The binder, a nanobody, covered a face of a bacterial IAA acetyltransferase made mostly of β-strands and adjoining loops, where exposed hydrophobic side chains lay among charged ones. All structures and binding changes described here were computational predictions, not observations.

Target sequence: MPIQRDEFGIPVTLADQPDLLDILGFYQRGLGNFWVAESAGEVVGTISLLDIGNSRTALRKMFVKVPFRGPVHGVASRLLSTLLEWCGQKGVKEIYLGTTASFLAAHRFYEKNGFIEIPKSALPATFPIMAVDTKFYVREL

Starting binder sequence: QVQLQESGGGLVQAGGSLRLSCAVSGITGIIDLMYWYRQAPGKQRELVAIITDDLYPMYADSAKGRFTISRDNTKNTVYLQMDNLKPEDTAVYYCNAYFNSVDYWGQGTQVTVSS

Modelled complex:
Amino acid sequence: MPIQRDEFGIPVTLADQPDLLDILGFYQRGLGNFWVAESAGEVVGTISLLDIGNSRTALRKMFVKVPFRGPVHGVASRLLSTLLEWCGQKGVKEIYLGTTASFLAAHRFYEKNGFIEIPKSALPATFPIMAVDTKFYVREL
Amino acid sequence: QVQLQESGGGLVQAGGSLRLSCAVSGITGIIDLMYWYRQAPGKQRELVAIITDDLYPMYADSAKGRFTISRDNTKNTVYLQMDNLKPEDTAVYYCNAYFNSVDYWGQGTQVTVSS
């Protein structure tokens, strides 16, 4: 029963209103999916997962708009957590990525979230290497 | 200066079709994701469809099976084909892109579906 802030005239909606951030999934195919984070009906971030065969996936399209970056908003962490939950439900064994994002989920973010840097030669043959990728990571599940 | 210009809205009877276009000018780079939104009177703006630069479409539940998003990267133009329109689709439709850390919106185009 949320009672004390109502009694003092403080709008409960301002104090207790959850972040207007929603995560919406868009099933793609196989072990793949695409998620968006929304704030007030507006997409503020994305993450996607591509099925690359043999229970392996590629994490792609990781992007958060500049005003929504950082630990205060937690958009990147929420998107990744949602993707990881999907992976657990769908039996994904490995998630690979190459990073070209200049202002998202830098190597530090991925490493904090259990990704380990690997050489390019360790990528599965089915991984879609982009010419601009400079670092590569894997997370085993 | 980057600009987004929607066109193709109008009045249509229920069951009819419209094709919206959004021309992007003033850009020399690749826009990764392009979006269509709509906003009905008194309602929050809502996502309708997304398309990636490699032409992979995604749809909100309200649009699935009736709407088709596409884009022509050579013209920097995104399209929304809307079929089997319903009165509930009445809204201002906006195209949107986020590029070089700037959020760009079109002015919107009105779609009105009469019952």

Residues were numbered sequentially along each chain, without an antibody numbering scheme. Every substitution was made in the binder, and each variant was built on and compared with the best design so far, initially the starting sequence.

The variant L33Y was predicted to bind far more loosely than the starting design. In CDR1, L33 had rested against target T46, whereas the tyrosine variant could not be placed reliably on the target. The larger ring may have been difficult to accommodate there.

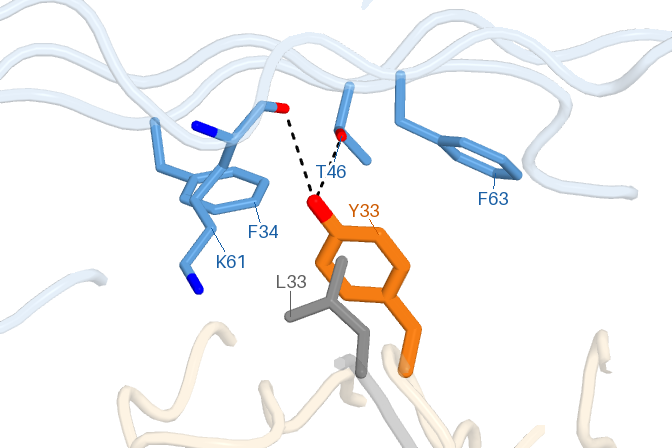
L33Y near target F34, T46, K61 and F63, with the old side chain gray, the new one orange and target residues blue. Only one of the repeated predictions is pictured each time, with dashes for its possible hydrogen bonds; a bond that most other predictions lack is treated as absent in the text.

What Y35K+Y56F+Y59R did to predicted binding was weaken it greatly. Y35 in CDR1 had packed against target V43, while in CDR2, Y56 met target Q28 and Y59 grazed target F26. No dependable binding mode emerged. Placing positive charges beside hydrophobic residues was a plausible cost, although the substitutions were not separated.

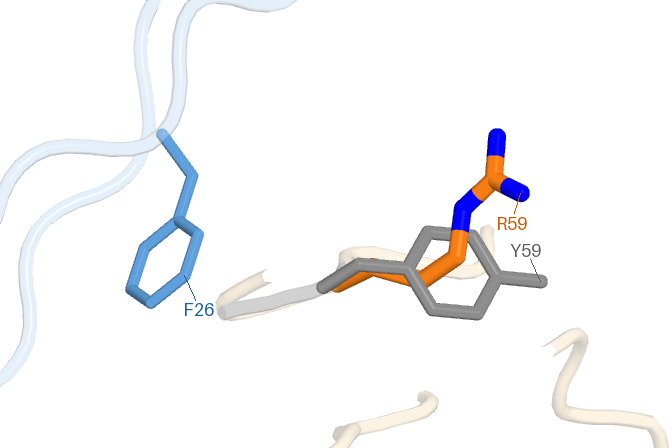
Y59R near target F26, overlaid on the earlier pose.

When L33Q+Y35F+D53Q was applied, computed binding went down sharply, and the binder's position became uncertain. L33 and Y35 had contacted target T46 and V43, and D53 in CDR2 had formed a salt bridge with target K61. Added polarity at 33 or the lost charge at 53 could have contributed.

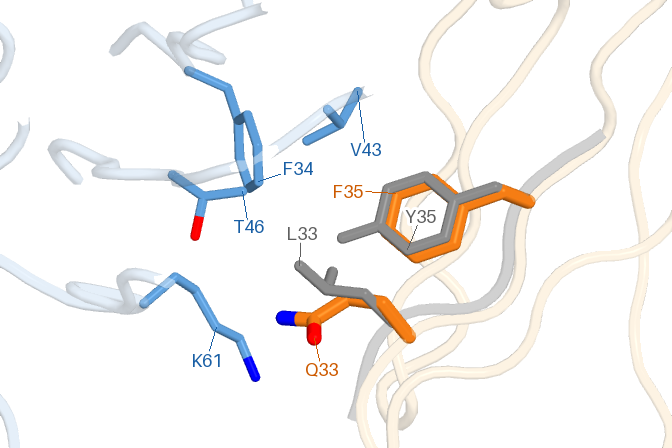
L33Q+Y35F near target F34, V43, T46 and K61, overlaid on the earlier pose.

With D103N in place, predicted binding fell steeply, leaving no convincing complex. D103 in CDR3 had paired with target K65 while lying near the like-charged target E42. Because asparagine retains the size but removes the charge, the attraction probably mattered more than the repulsion.

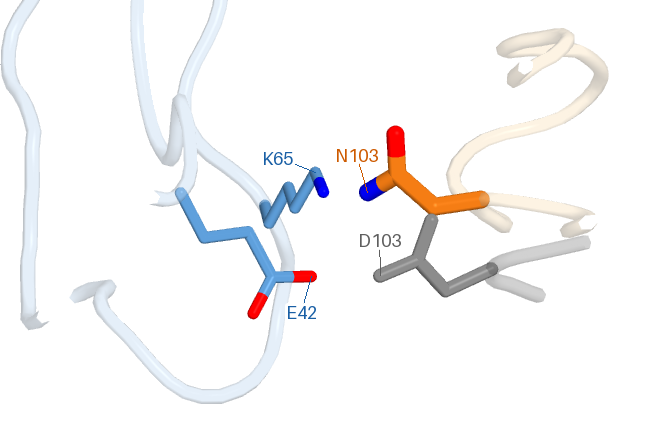
D103N near target E42 and K65, overlaid on the earlier pose.

For T52Y, modelled binding suffered badly. The small CDR2 threonine had lain against target K61, and the variant had no well-defined orientation. A bulky, rigid ring may have crowded this site.

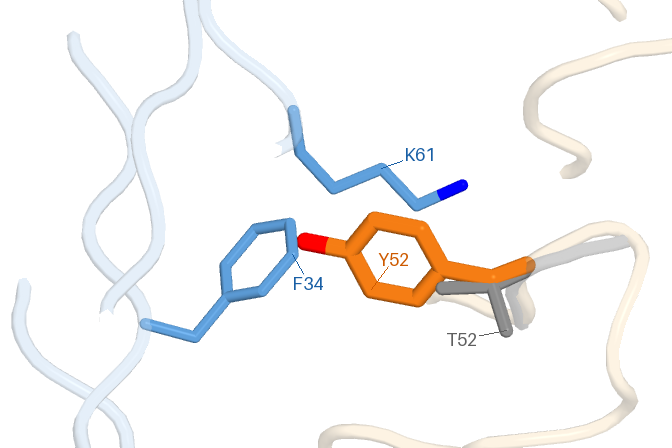
T52Y near target F34 and K61, overlaid on the earlier pose.

The variant L33V+Y98F+D103L was predicted to be far looser than the best design so far, again without a reliable placement. L33 had touched target T46, and Y98 in CDR3 had packed against target F63 and K65 and hydrogen-bonded to the backbone of target V66. The variant removed that tyrosine's hydroxyl and also the charge at 103, whose loss had already been costly alone.

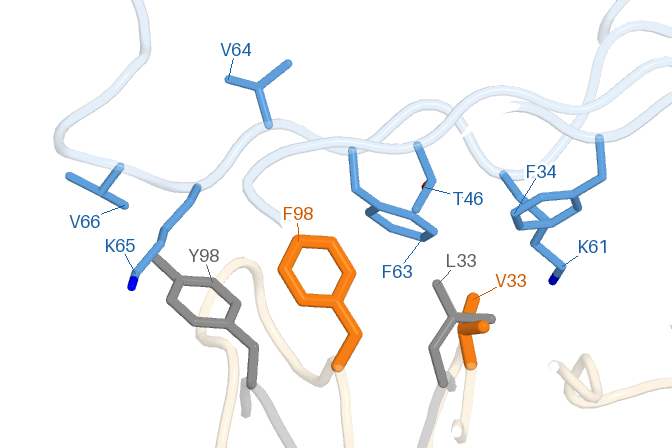
L33V+Y98F near target T46, K61, F63, K65 and V66.

The effect of Y35L+T52M+Y98M was to strengthen predicted binding. L35 kept the contact with target V43, and M52 reached target F34 as well as K61. M98 stayed against target K65 but gave up target F63 and the hydrogen bond to V66. Elsewhere, binder I50 met target F26, Y56 hydrogen-bonded to target R29 and D103 packed against target K65, while D32 lost its salt bridge to target K61 and L33 its contact with target T46. Aliphatic or flexible side chains may have seated the binder better, but no single substitution could be credited. All three were carried forward.

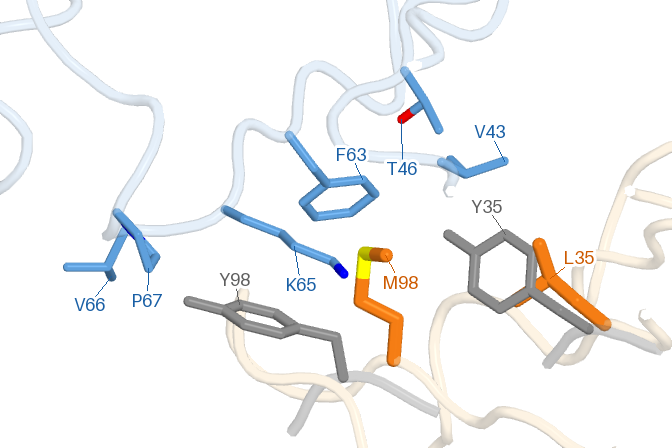
Y35L+Y98M near target V43, T46, F63, K65 and V66.

When D32Y+D53H+L55F was introduced, computed binding dropped sharply, and no trustworthy complex was obtained. D32 in CDR1 had lacked a stable contact, D53 had paired with target K61, and L55 in CDR2 had leaned on target F34. Removing two negative charges while adding three rings may have disturbed both charge pairing and fit.

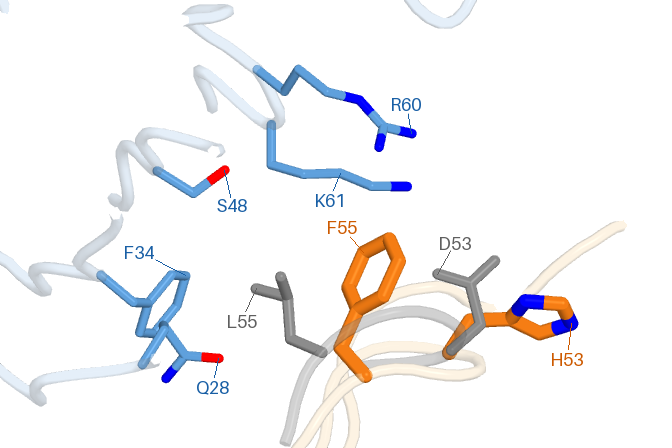
D53H+L55F near target Q28, F34, R60 and K61, overlaid on the earlier pose.

With Y56F in place, predicted binding stayed about level. The ring still packed against target Q28, but the backbone hydrogen bond to it and all contact with target R29 disappeared. Framework R45 gained a salt bridge to target E42, and D103 no longer lay close to that glutamate. The hydroxyl seemed dispensable, or its loss was offset, and Y56 was retained.

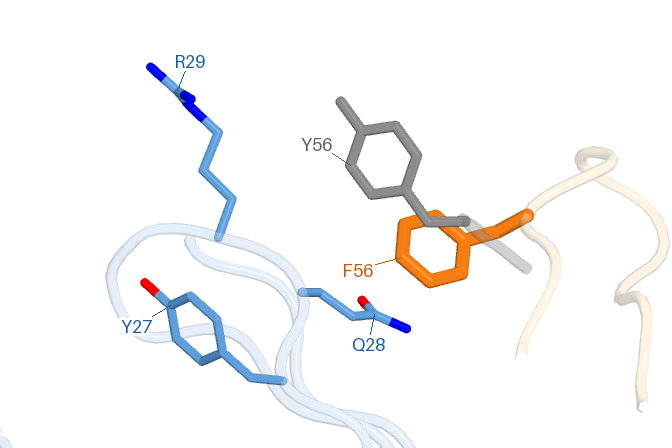
Y56F near target Y27, Q28 and R29.

In the case of M98I, modelled binding suffered. Isoleucine touched target F63 instead of K65, and the binder also lost the contacts from I50 to target F26 and from Y56 to target R29. The shorter, branched side chain may have been less able to lie along the lysine's hydrocarbon stem.

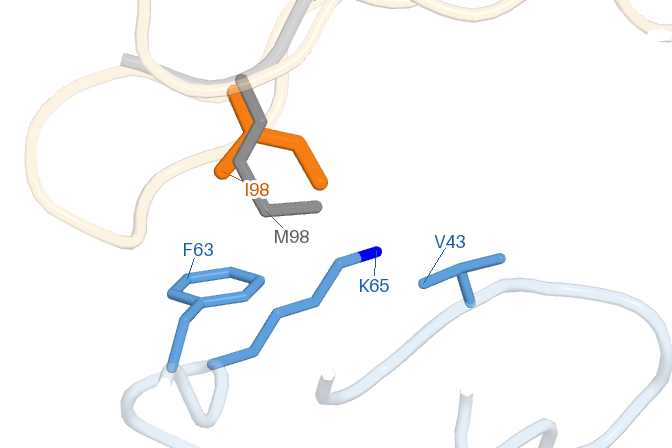
M98I near target V43, F63 and K65.

The variant L35I was predicted to bind more tightly than the best design so far and was carried forward. Both isomers packed against target V43, so that contact alone did not explain the gain. Binder D32 and R45 formed salt bridges with target K61 and E42, respectively, D53 exchanged its salt bridge to target K61 for a backbone hydrogen bond, and L47 left target V43. The different branching may have shifted the binder subtly.

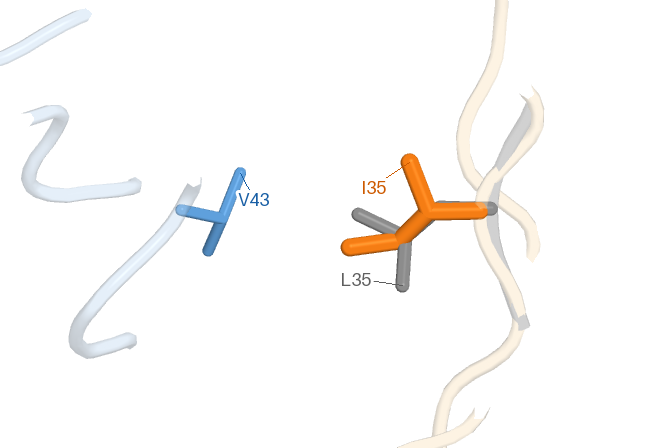
L35I beside target V43.

What L55V did to computed binding was weaken it. Leucine had spanned target Q28, F34 and K61, whereas valine touched only F34. Being one carbon shorter, it probably lacked the reach to fill this site.

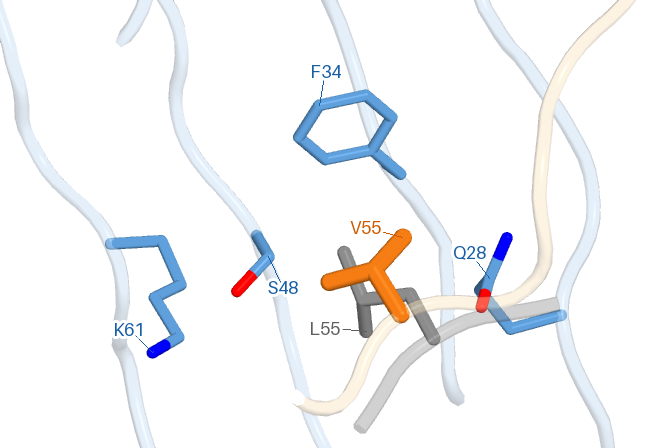
L55V near target Q28, F34, S48 and K61.

When L33F+Y56V+M98F was applied, predicted binding went down. F33 packed against target T46, which leucine had only brushed, and both new rings met target F63, with F98 also keeping K65. V56 retained only its backbone hydrogen bond to target Q28, losing the packing there and the bond to target R29, and D53 lost its backbone bond to target K61. The added aromatic packing apparently did not compensate.

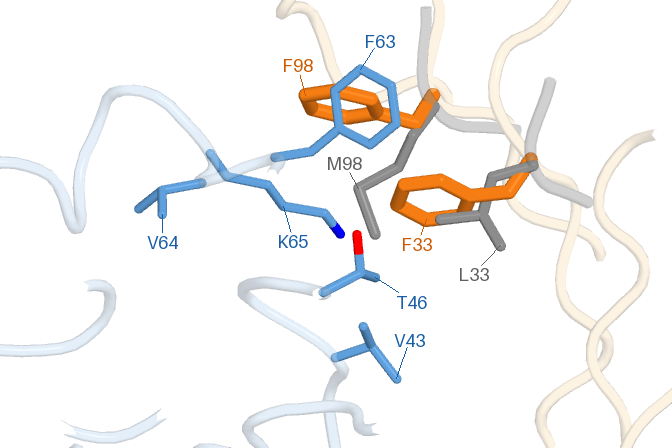
L33F+M98F near target V43, T46, F63 and K65.

With D54T+L55G+Y56R in place, modelled binding fell steeply. T54 lost the salt bridge to target R60, and G55 lost all of leucine's packing. R56 hydrogen-bonded to target Q28 but brought a positive charge close to target R29. Binder M52 also left target F63, while L33 gained target F34 and D53 reverted to a salt bridge with target K61. Losses along three consecutive CDR2 positions probably outweighed the gains.

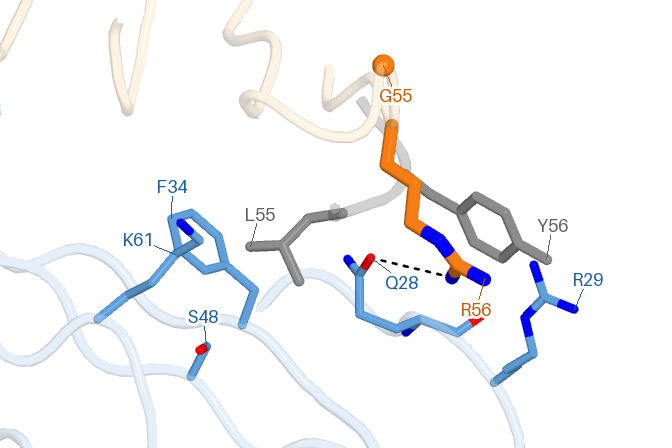
L55G+Y56R near target Q28, R29, F34 and K61.

For M52T+M98F+S101D, predicted binding suffered greatly. In CDR3, D101 replaced serine's hydrogen bond to target R69 with a salt bridge, and F98 added target F63. However, T52 kept only target F34 out of methionine's three partners, F34, K61 and F63. Binder D32 lost its salt bridge to target K61 as D53 regained one, and L55 left target Q28. Reduced CDR2 packing was a possible cause, although it was not isolated.

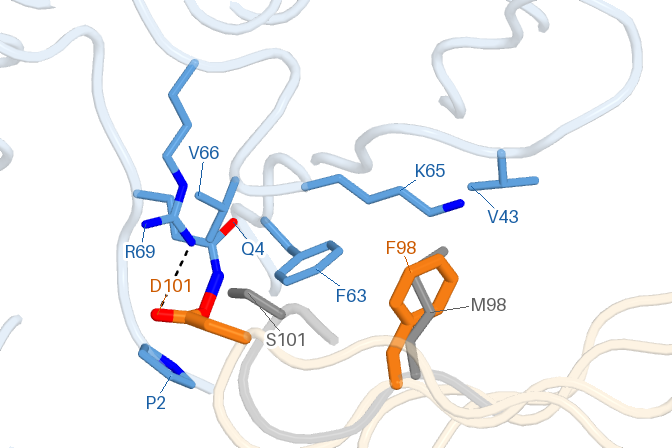
M98F+S101D near target F63, K65, V66 and R69.

The variant S101E was predicted to be on par with the best design so far and was not kept. Glutamate turned the hydrogen bond with target R69 into a salt bridge, while binder R45 lost its own with target E42. The two changes may have cancelled, or the new pair may have been worth little in competition with water.

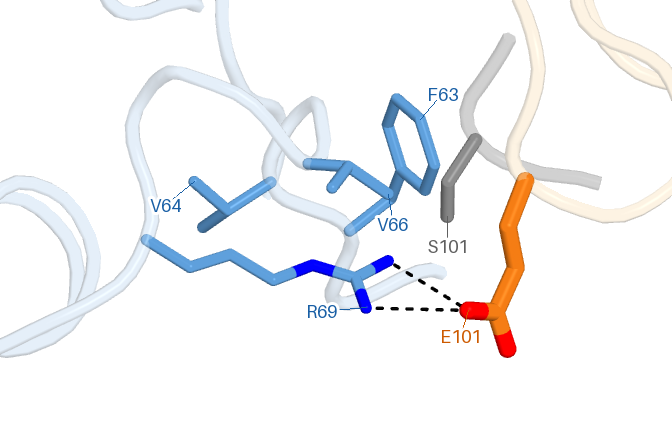
S101E near target F63, V64, V66 and R69.

The effect of D32F+L55V+Y59H was to weaken computed binding. F32 traded the salt bridge with target K61 for packing against it and F63, and binder M52 lost that phenylalanine. V55 only skimmed target Q28, and H59, like the tyrosine, scarcely reached target F26. L55V had been unfavorable alone and could have accounted for the decline.

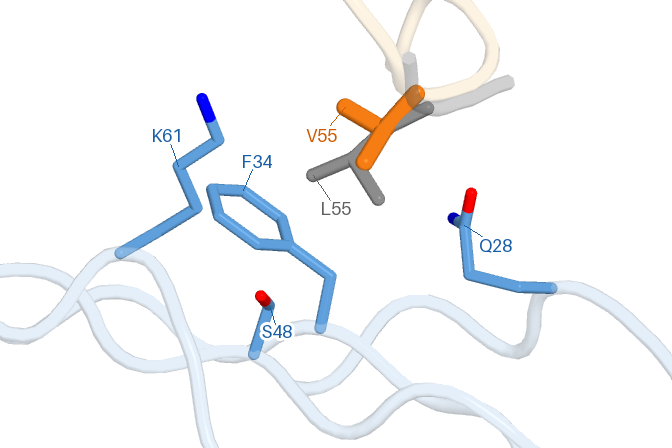
L55V near target Q28, F34, S48 and K61.

The best design overall carried Y35I+T52M+Y98M. It was predicted to bind far better than the starting design, with moderate confidence in the modelled interface.

Final binder sequence: QVQLQESGGGLVQAGGSLRLSCAVSGITGIIDLMIWYRQAPGKQRELVAIIMDDLYPMYADSAKGRFTISRDNTKNTVYLQMDNLKPEDTAVYYCNAMFNSVDYWGQGTQVTVSS

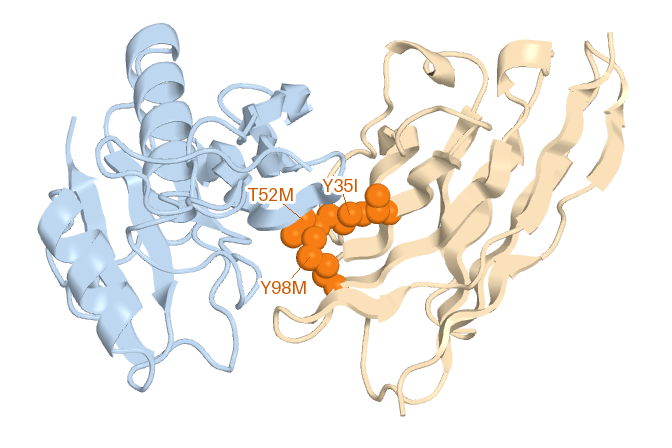
The final complex, with the target pale blue, the binder pale orange and side chains differing from the start as orange spheres.

Overall, the predictions favored aliphatic side chains with suitable reach and shape: isoleucine at binder position 35 against target V43, and leucine at 55 across target Q28, F34 and K61. Methionine at 52 covered target F34, K61 and F63, and methionine at 98 lay against target K65, although those two were introduced only in combination. Position 56 accepted either tyrosine or phenylalanine against target Q28. Binder M58 on target F26, and framework Y37 and W105 on target E42, completed the packing but were never varied.

Around these contacts, the predictions favored keeping acidic partners for the target's basic residues, most clearly binder D103 for K65 and, on evidence from combined substitutions only, D32 and D53 near K61 and D54 for R60. An extra acid opposite target R69 brought no predicted gain. The changes to avoid were tyrosine at 33 or 52, shortening L55, isoleucine at 98 and neutralizing D103, while added positive charges appeared only in variants predicted to bind far more weakly.